# Side-chain edits in a minibinder for a phage gp6-like head-tail connector protein

The target is a phage gp6-like head-tail connector protein.

Target sequence: MDELLNEFKSRMHIFHSSEDESLKEILNKSFVAIKSTCGVFDLDENMIGRELVLERSRYVYNEQLQFFHENFSTLITDFGLQNQVYEGDAFGTDEIQE

Starting binder sequence: MSKREKRKARLRVRLRQLLGIAQTYSDLIGKHKREIPTKGAAALAKVYENQAKLGIALKLIAETRRALAE

Predicted starting complex, target first:
Amino acid sequence: MDELLNEFKSRMHIFHSSEDESLKEILNKSFVAIKSTCGVFDLDENMIGRELVLERSRYVYNEQLQFFHENFSTLITDFGLQNQVYEGDAFGTDEIQE
Amino acid sequence: MSKREKRKARLRVRLRQLLGIAQTYSDLIGKHKREIPTKGAAALAKVYENQAKLGIALKLIAETRRALAE
């Protein structure tokens, strides 16, 4: 989370620490929201999921959250589908047959 | 909670997410169909892309429902 906060602050050109707890809350809520829609993923290894969390957080910070889903609908849904295909392989034909 | 019950709980979460994904692709198909008169072939291409993705999501839904019935 601290690395994500630093990246977010860099993108937003925030050079102070006075908002850090509020920004972490925004980032955590964004991570929960993206996981709820798209499934579980690793923030440090999955750059698509990481980008979605950062962009949602930017929309929240700028009081534009109402536009986030419309603007990112395709990326959110494609990412969710990709994750579900991956999970489907883990639950595979072998589990079903056995 | 048993291993079987934990597995079924994960499958129900997966099913809920897949149903949401399928709904979104269905909505995008409708949206891009309405754009065809103004955007032409670009909108039609998006209709076809989302129809293919909806097909994948529907297959995964059917597989997930079958797994839940076991």
């Amino acid at each position: 989370m601290d690395e994500l906060l630093n990246e977010f602050k860099s993108r937003m050109h925030i050079f102070h620490s006075s908002e850090d707890e509020s920004l972490k809350e925004i980032l955590n809520k964004s991570f929960v929201a993206i996981k709820s829609t798209c499934g579980v993923f690793d923030l440090d290894e999955n750059m698509i999921g990481r980008e979605l969390v950062l962009e949602r957080s930017r929309y929240v910070y700028n009081e534009q959250l109402q536009f986030f889903h419309e603007n990112f609908s395709t990326l959110i849904t494609d990412f969710g589908l990709q994750n579900q295909v991956y999970e489907g392989d883990a639950f595979g034909t072998d589990e079903i047959q056995e | 909670m048993s291993k079987r019950e934990k597995r079924k709980a994960r499958l129900r979460v997966r099913l809920r997410q897949l149903l949401g994904i399928a709904q979104t692709y269905s909505d995008l198909i409708g949206k891009h169909k309405r754009e065809i008169p103004t955007k032409g072939a670009a909108a039609l291409a998006k209709v076809y892309e989302n129809q293919a993705k909806l097909g994948i999501a529907l297959k995964l839904i059917a597989e997930t429902r079958r797994a839940l019935a076991e």

All structures and binding outcomes described here are computed, not measured.

## 1. Alanine 9 to isoleucine

Ala9, in the binder's first helix, has no lasting contact with the target. Relative to the starting design, isoleucine is predicted to make the interaction neither stronger nor weaker. The larger side chain also finds no steady partner, so its added nonpolar surface probably goes unused. The starting design remains the incumbent, the best design so far and the basis of the next mutant.

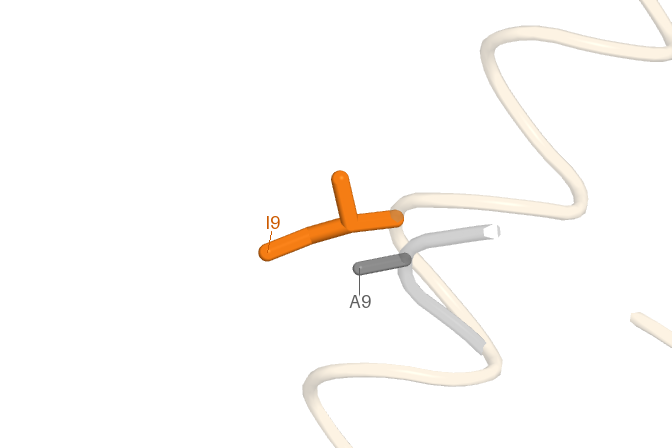
Alanine 9 to isoleucine, with the old side chain gray and the new one orange; target residues, blue in close-ups, are too distant to be drawn here. These views use one predicted model apiece and draw its polar contacts as dashes; a bond that most other predictions lack is treated as absent in the text.

## 2. Threonine 24 to asparagine

Thr24, in the binder's first helix, rests against the target's Thr77. By prediction, asparagine likely makes the design a tighter binder than the incumbent.

Asn24 keeps that packing and adds a hydrogen bond to Thr77, plausibly because its amide reaches farther than threonine's hydroxyl. Elsewhere, the binder's Ile21 and Leu60 lose touch with the target's Thr77 and Val85, respectively, but the new bond appears to outweigh this. The edit is carried forward.

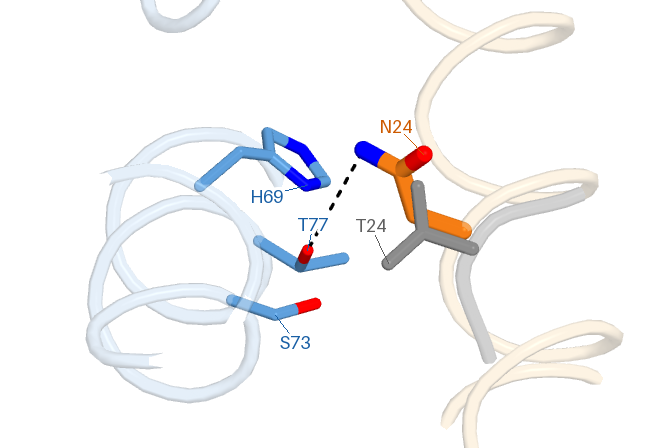
Threonine 24 to asparagine, with the target's His69, Ser73 and Thr77.

## 3. Leucine 28 to phenylalanine

One helical turn farther on, the binder's Leu28 lies against the target's Ser73. The phenylalanine mutant is expected to be better able to bind the target than the incumbent.

Phe28 spreads across the target's Ser73, Thr74 and Thr77. Although polar, these residues offer carbon surfaces, which a broad ring probably covers more fully than leucine does. The binder also gains packing from Lys53 onto the target's Leu81 and from Leu60 onto its Val85. This mutant becomes the incumbent.

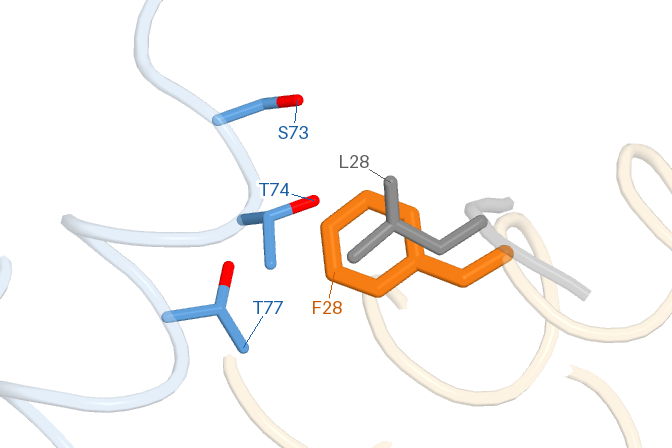
Leucine 28 to phenylalanine, with the target's Ser73, Thr74 and Thr77.

## 4. Tyrosine 25 to histidine

The binder's Tyr25, in the first helix, packs against the target's Thr77 and Leu81 and hydrogen-bonds to Asp78 and the Thr77 backbone. Relative to the incumbent, histidine makes the predicted interaction much weaker.

No reliable bound arrangement emerges, so new contacts cannot be assigned. Histidine is aromatic and polar but shorter, and it probably cannot match the combined reach of tyrosine's ring and hydroxyl. Tyr25 stays.

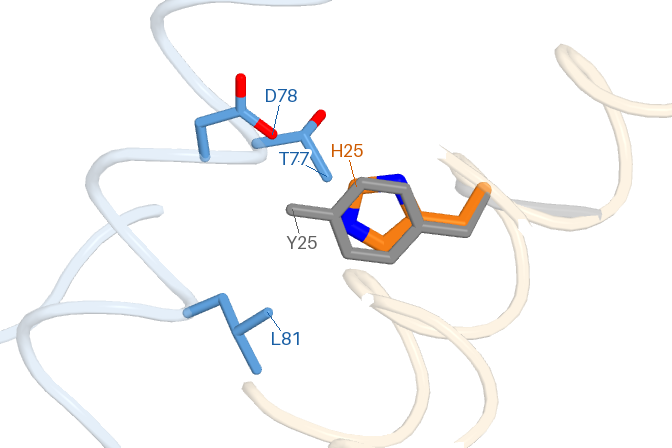
Tyrosine 25 to histidine, laid onto the incumbent's pose beside the target's Thr77, Asp78 and Leu81.

## 5. Arginine 66 to histidine

Arg66 sits near the end of the binder's second helix, without a steady partner on the target. Histidine likely leaves the modelled binding neither tighter nor looser than the incumbent's. His66 makes no lasting contact either, which suggests that length and charge matter little here. The edit is not kept.

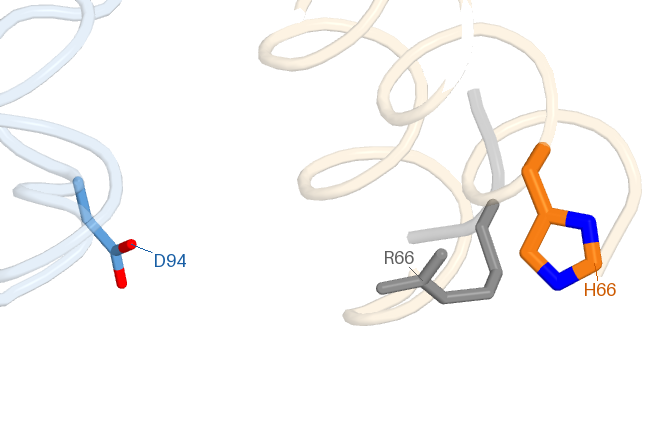
Arginine 66 to histidine, with the target's Asp94.

## 6. Phenylalanine 28 to lysine

The binder's Phe28 covers the target's Ser73, Thr74 and Thr77. The lysine mutant is predicted to be far less able to bind than the incumbent.

It cannot be placed on the target with confidence. A flexible chain ending in a charge is probably a poor substitute for a flat ring on this uncharged patch, where shielding the amine from water would be costly. Phe28 is retained.

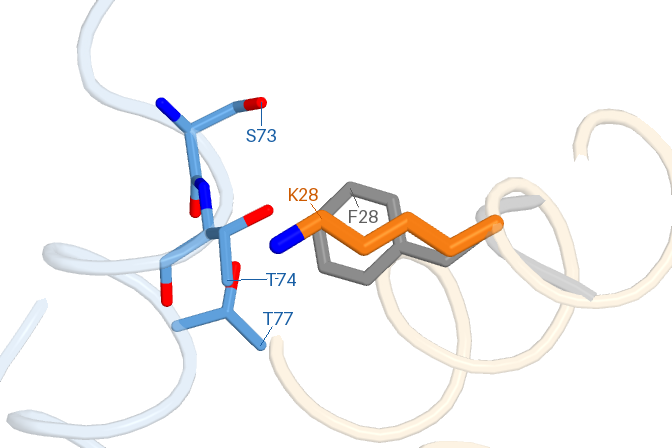
Phenylalanine 28 to lysine, overlaid on the incumbent's pose with the target's Ser73, Thr74 and Thr77.

## 7. Arginine 14 to leucine

Arg14, in the binder's first helix, hydrogen-bonds to the side chain and backbone of the target's Gln84 and leans on Gln84 and Glu87. Relative to the incumbent, leucine makes the computed interaction much weaker.

The complex has no dependable geometry. Leucine suits a helix, but its side chain is shorter and cannot donate hydrogen bonds, so losing the polar hold on Gln84 is a likely cause. The edit is dropped.

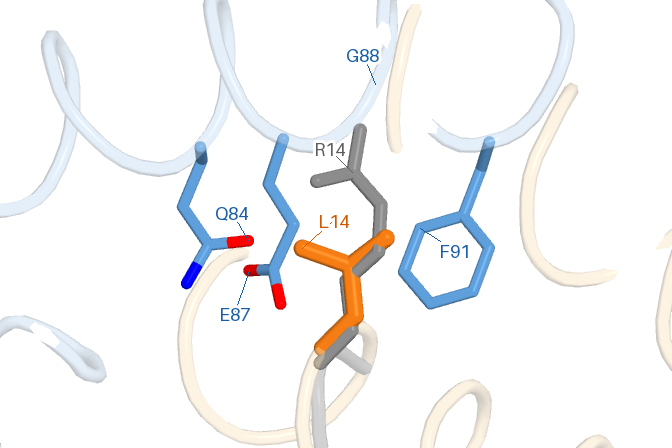
Arginine 14 to leucine, laid onto the incumbent's pose with the target's Gln84, Glu87, Gly88 and Phe91.

## 8. Lysine 53 to histidine

From the binder's second helix, Lys53 forms a salt bridge with the target's Asp78 and packs against Asp78 and Leu81. Histidine is predicted to make the design a much looser binder than the incumbent.

The mutant's position on the target is uncertain. Shorter than lysine and mostly uncharged at neutral pH, histidine probably cannot sustain the salt bridge. The incumbent stands.

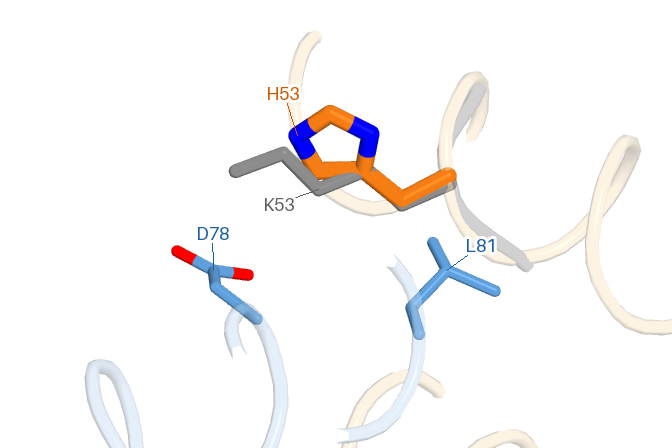
Lysine 53 to histidine, superimposed on the incumbent's pose with the target's Asp78 and Leu81.

## 9. Lysine 53 to tryptophan

The binder's Lys53, paired with the target's Asp78 and lying along Leu81, now gives way to a large aromatic residue. This mutant is expected to be far less able to bind than the incumbent.

Again no trustworthy complex emerges. Tryptophan offers ample nonpolar surface but no charge. Together with the histidine result, this suggests that the site favors a slender, positive side chain over a rigid ring. Lys53 stays.

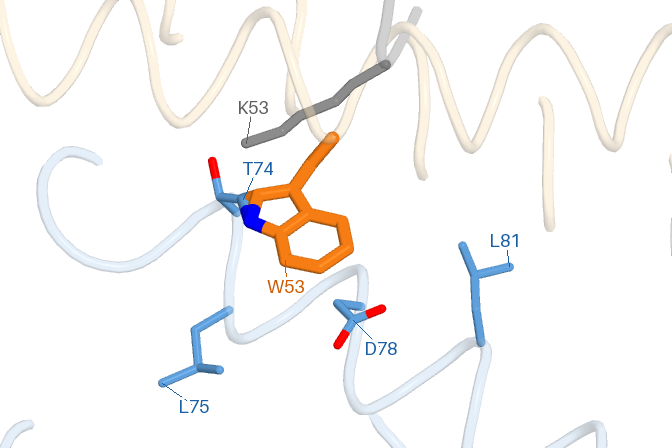
Lysine 53 to tryptophan, with the target's Thr74, Leu75, Asp78 and Leu81.

## 10. Arginine 10 to tryptophan

Arg10, in the binder's first helix, only grazes the target's Phe91. Relative to the incumbent, tryptophan makes the predicted interaction much weaker.

The mutant has no well-defined binding mode, and arginine's slight contact does not explain so large a loss. One possibility is that its charge attracts the target's acidic tail from a distance. The edit is discarded.

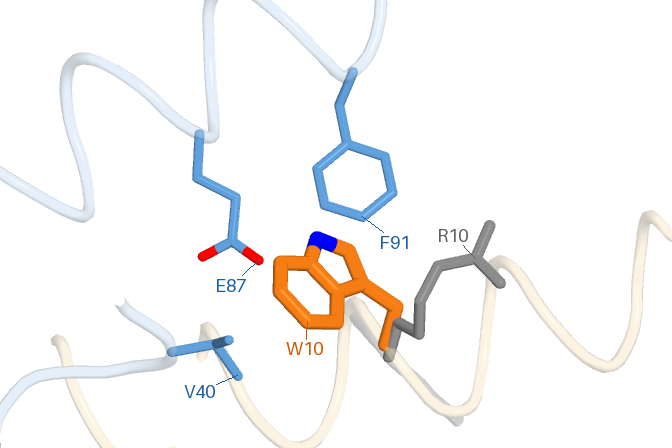
Arginine 10 to tryptophan, laid onto the incumbent's pose with the target's Val40, Glu87 and Phe91.

## 11. Glutamine 17 to serine

Gln17, midway along the binder's first helix, hydrogen-bonds to the target's Gln84 and to the backbone of its Lys35 and Ser36. By prediction, serine likely makes the design a looser binder than the incumbent.

Ser17 merely brushes the target's Ser36, Thr37 and Gln84, and seems too small to fill the space between them. The binder's Arg10 gains a salt bridge with the target's Glu95, while its Leu60 loses contact with the target's Val85. The edit is not kept.

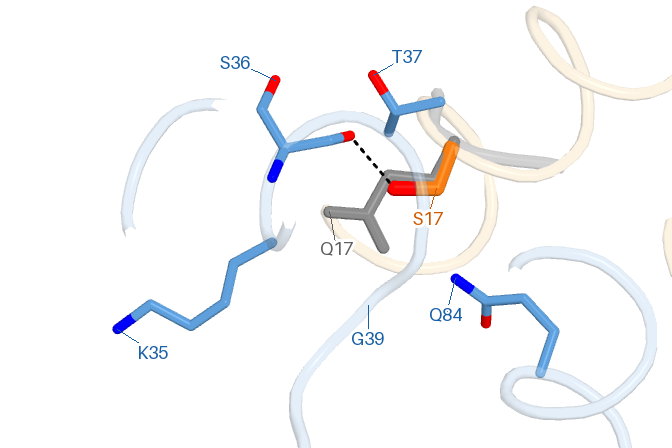
Glutamine 17 to serine, with the target's Lys35, Ser36, Thr37, Gly39 and Gln84.

## 12. Arginine 10 to methionine

Here the binder's Arg10, in glancing contact with the target's Phe91, is exchanged for a flexible, uncharged residue. The methionine mutant is predicted to be far less able to bind than the incumbent.

No convincing bound structure results. Since slim methionine fares like tryptophan, excess bulk is an unlikely common cause. Both edits remove a positive charge, though the contacts do not establish this as the reason. Arg10 remains.

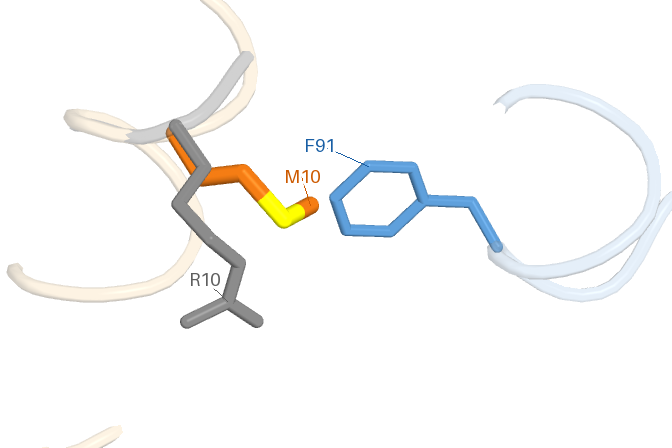
Arginine 10 to methionine, overlaid on the incumbent's pose with the target's Phe91.

## 13. Phenylalanine 28 to glutamine

This edit puts a neutral amide in place of the binder's Phe28 ring, which lies over the target's Ser73, Thr74 and Thr77. Relative to the incumbent, glutamine makes the modelled interaction much weaker.

Its placement on the target is unresolved. Charge alone therefore seems not to account for the lysine result. Despite its hydroxyl groups, this patch appears to prefer a nonpolar cover, with leucine adequate and phenylalanine better. Phe28 stays.

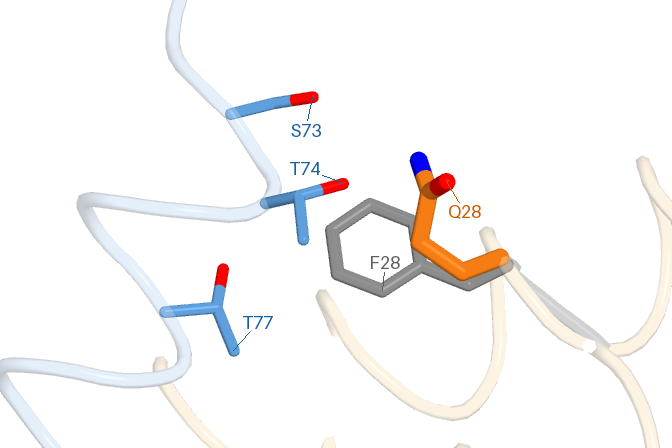
Phenylalanine 28 to glutamine, laid onto the incumbent's pose with the target's Ser73, Thr74 and Thr77.

## 14. Glutamine 17 to isoleucine

The binder's Gln17, hydrogen-bonded to the target's Gln84 and to the backbone at Lys35 and Ser36, is replaced by a branched hydrocarbon side chain. Isoleucine is predicted to make the design a much tighter binder than the incumbent.

Ile17 gives up those bonds and nestles against the target's Thr37, Cys38 and Gln84, while the binder's Arg16 gains a hydrogen bond to the target's Ser36 backbone. Read alongside the serine mutant, this suggests that filling the site matters more than polarity. An amide must shed water to make its bonds, whereas burying hydrocarbon is favorable in itself. The edit is carried forward.

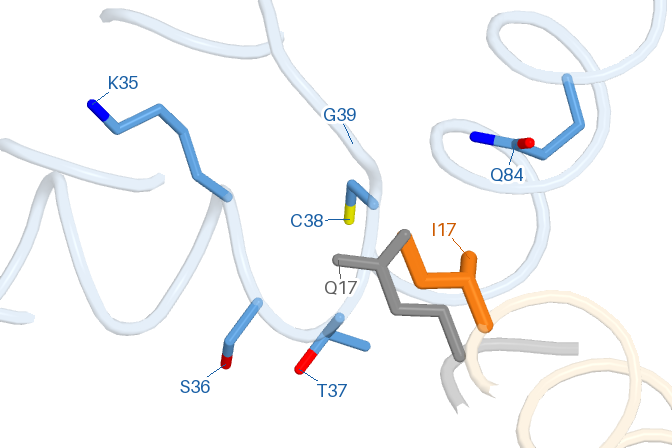
Glutamine 17 to isoleucine, with the target's Lys35 through Gly39 and Gln84.

## 15. Isoleucine 21 to valine

Ile21, in the binder's first helix, sits against the target's Gly80 and Leu81. The valine mutant is expected to be about as able to bind as the incumbent.

Val21 keeps those partners and also touches the target's Thr77, while the binder's Arg10, Leu11 and Arg14 lose their packing against the target's Phe91. Either branched side chain apparently fits over the glycine. Ile21 is retained.

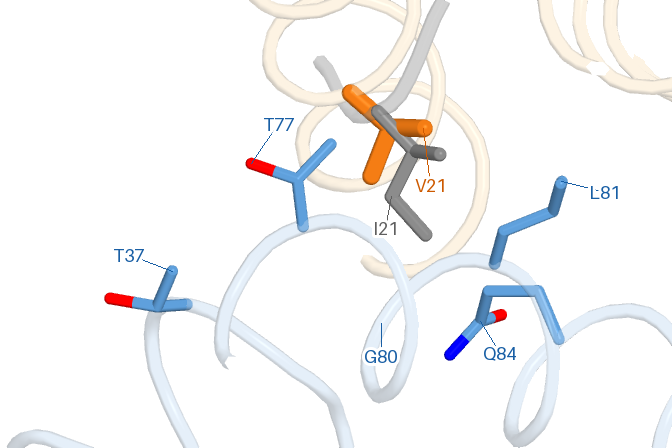
Isoleucine 21 to valine, with the target's Thr37, Thr77, Gly80, Leu81 and Gln84.

## 16. Alanine 57 to isoleucine

Ala57, in the binder's second helix, lightly touches the target's Leu81. Relative to the incumbent, isoleucine makes the predicted interaction much weaker.

The mutant yields no reliable complex. The binder's Ile21, Tyr25, Lys53 and Ile56 already surround that leucine, so a larger side chain may crowd the interface or push the binder's helices apart. Ala57 stays.

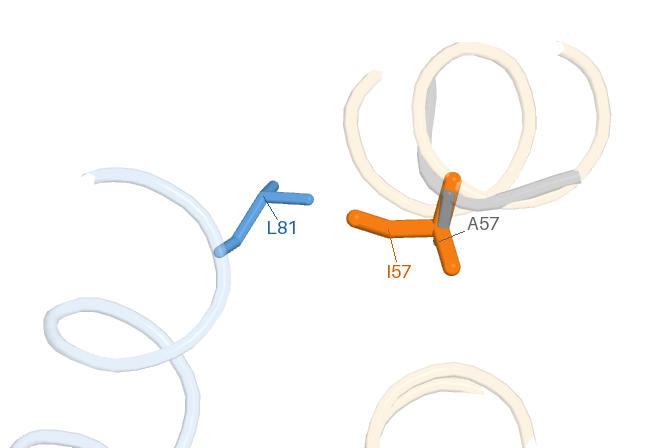
Alanine 57 to isoleucine, superimposed on the incumbent's pose with the target's Leu81.

## 17. Alanine 69 to methionine

Ala69, at the tip of the binder's second helix, has no persistent target contact. Methionine likely leaves the computed binding neither tighter nor looser than the incumbent's. Met69 finds no steady partner, probably because it lies outside the interface, and the binder's Leu11 loses contact with the target's Phe91 at no evident cost. The edit is not adopted.

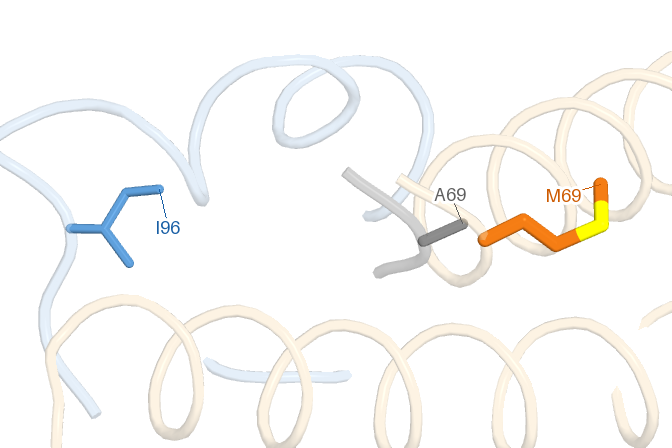
Alanine 69 to methionine, with the target's Ile96.

## 18. Alanine 67 to lysine

Ala67, late in the binder's second helix, just reaches the target's Glu95. The lysine mutant is predicted to be about as able to bind as the incumbent. Lys67 skims the target's Gly88, Phe91 and Gly92 without forming a salt bridge to Glu95, so it seems to add little. The incumbent is unchanged.

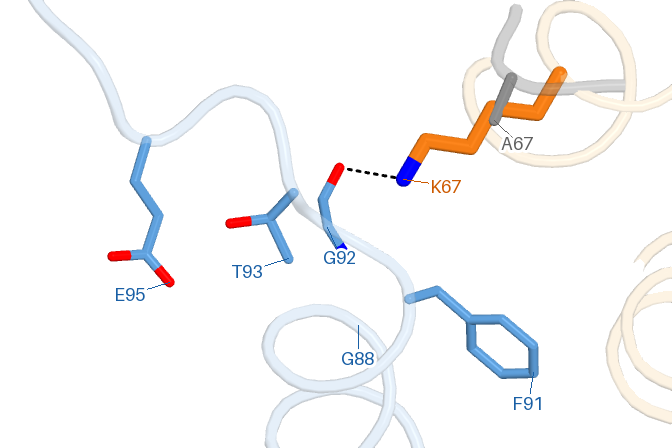
Alanine 67 to lysine, with the target's Gly88, Phe91, Gly92, Thr93 and Glu95.

## The resulting design and what the target favors

The best design is mutant 14, which combines threonine 24 to asparagine, leucine 28 to phenylalanine and glutamine 17 to isoleucine. It is predicted to bind far better than the starting design, and its interface is modelled with confidence.

Final binder sequence: MSKREKRKARLRVRLRILLGIAQNYSDFIGKHKREIPTKGAAALAKVYENQAKLGIALKLIAETRRALAE

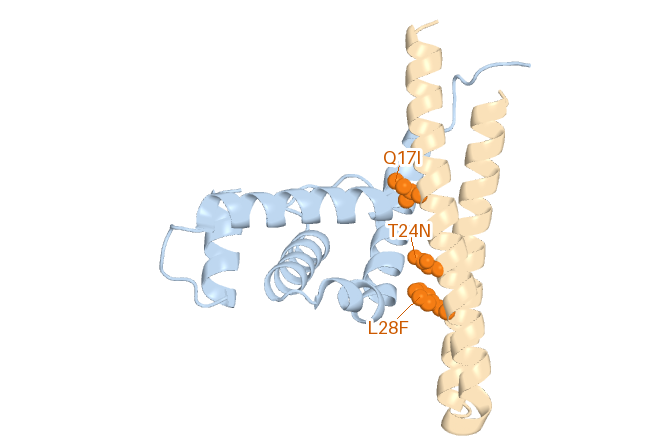
The whole final complex, with the target pale blue, the binder pale orange and the side chains that differ from the start as orange spheres.

The predictions favor a binder that covers the target's helical surface from Ser73 to Phe91 with well-fitted nonpolar groups. On the binder, this means isoleucine at 17 against the target's Thr37, Cys38 and Gln84, isoleucine or valine at 21 over its Gly80 and Leu81, and phenylalanine at 28 across its Ser73, Thr74 and Thr77. The binder's Leu11, Leu18, Ile56 and Leu60 add packing, and its Arg7 pairs with the target's Glu95, though no edit tests these positions.

The favored polar groups have the reach to meet particular target partners: Arg14 for Gln84, Asn24 for Thr77, and Tyr25 and Lys53 for Asp78. Arginine is also preferred at binder position 10, for reasons the contacts leave unclear.

The predictions argue against lysine or glutamine at binder position 28, a small residue at 17, a shorter ring at 25, rings at 53, added bulk at 57, and nonpolar replacements for Arg10 or Arg14. The edits tried at peripheral positions 9, 66, 67 and 69 offer no expected gain, so the predictions favor refining side chains that already meet the target.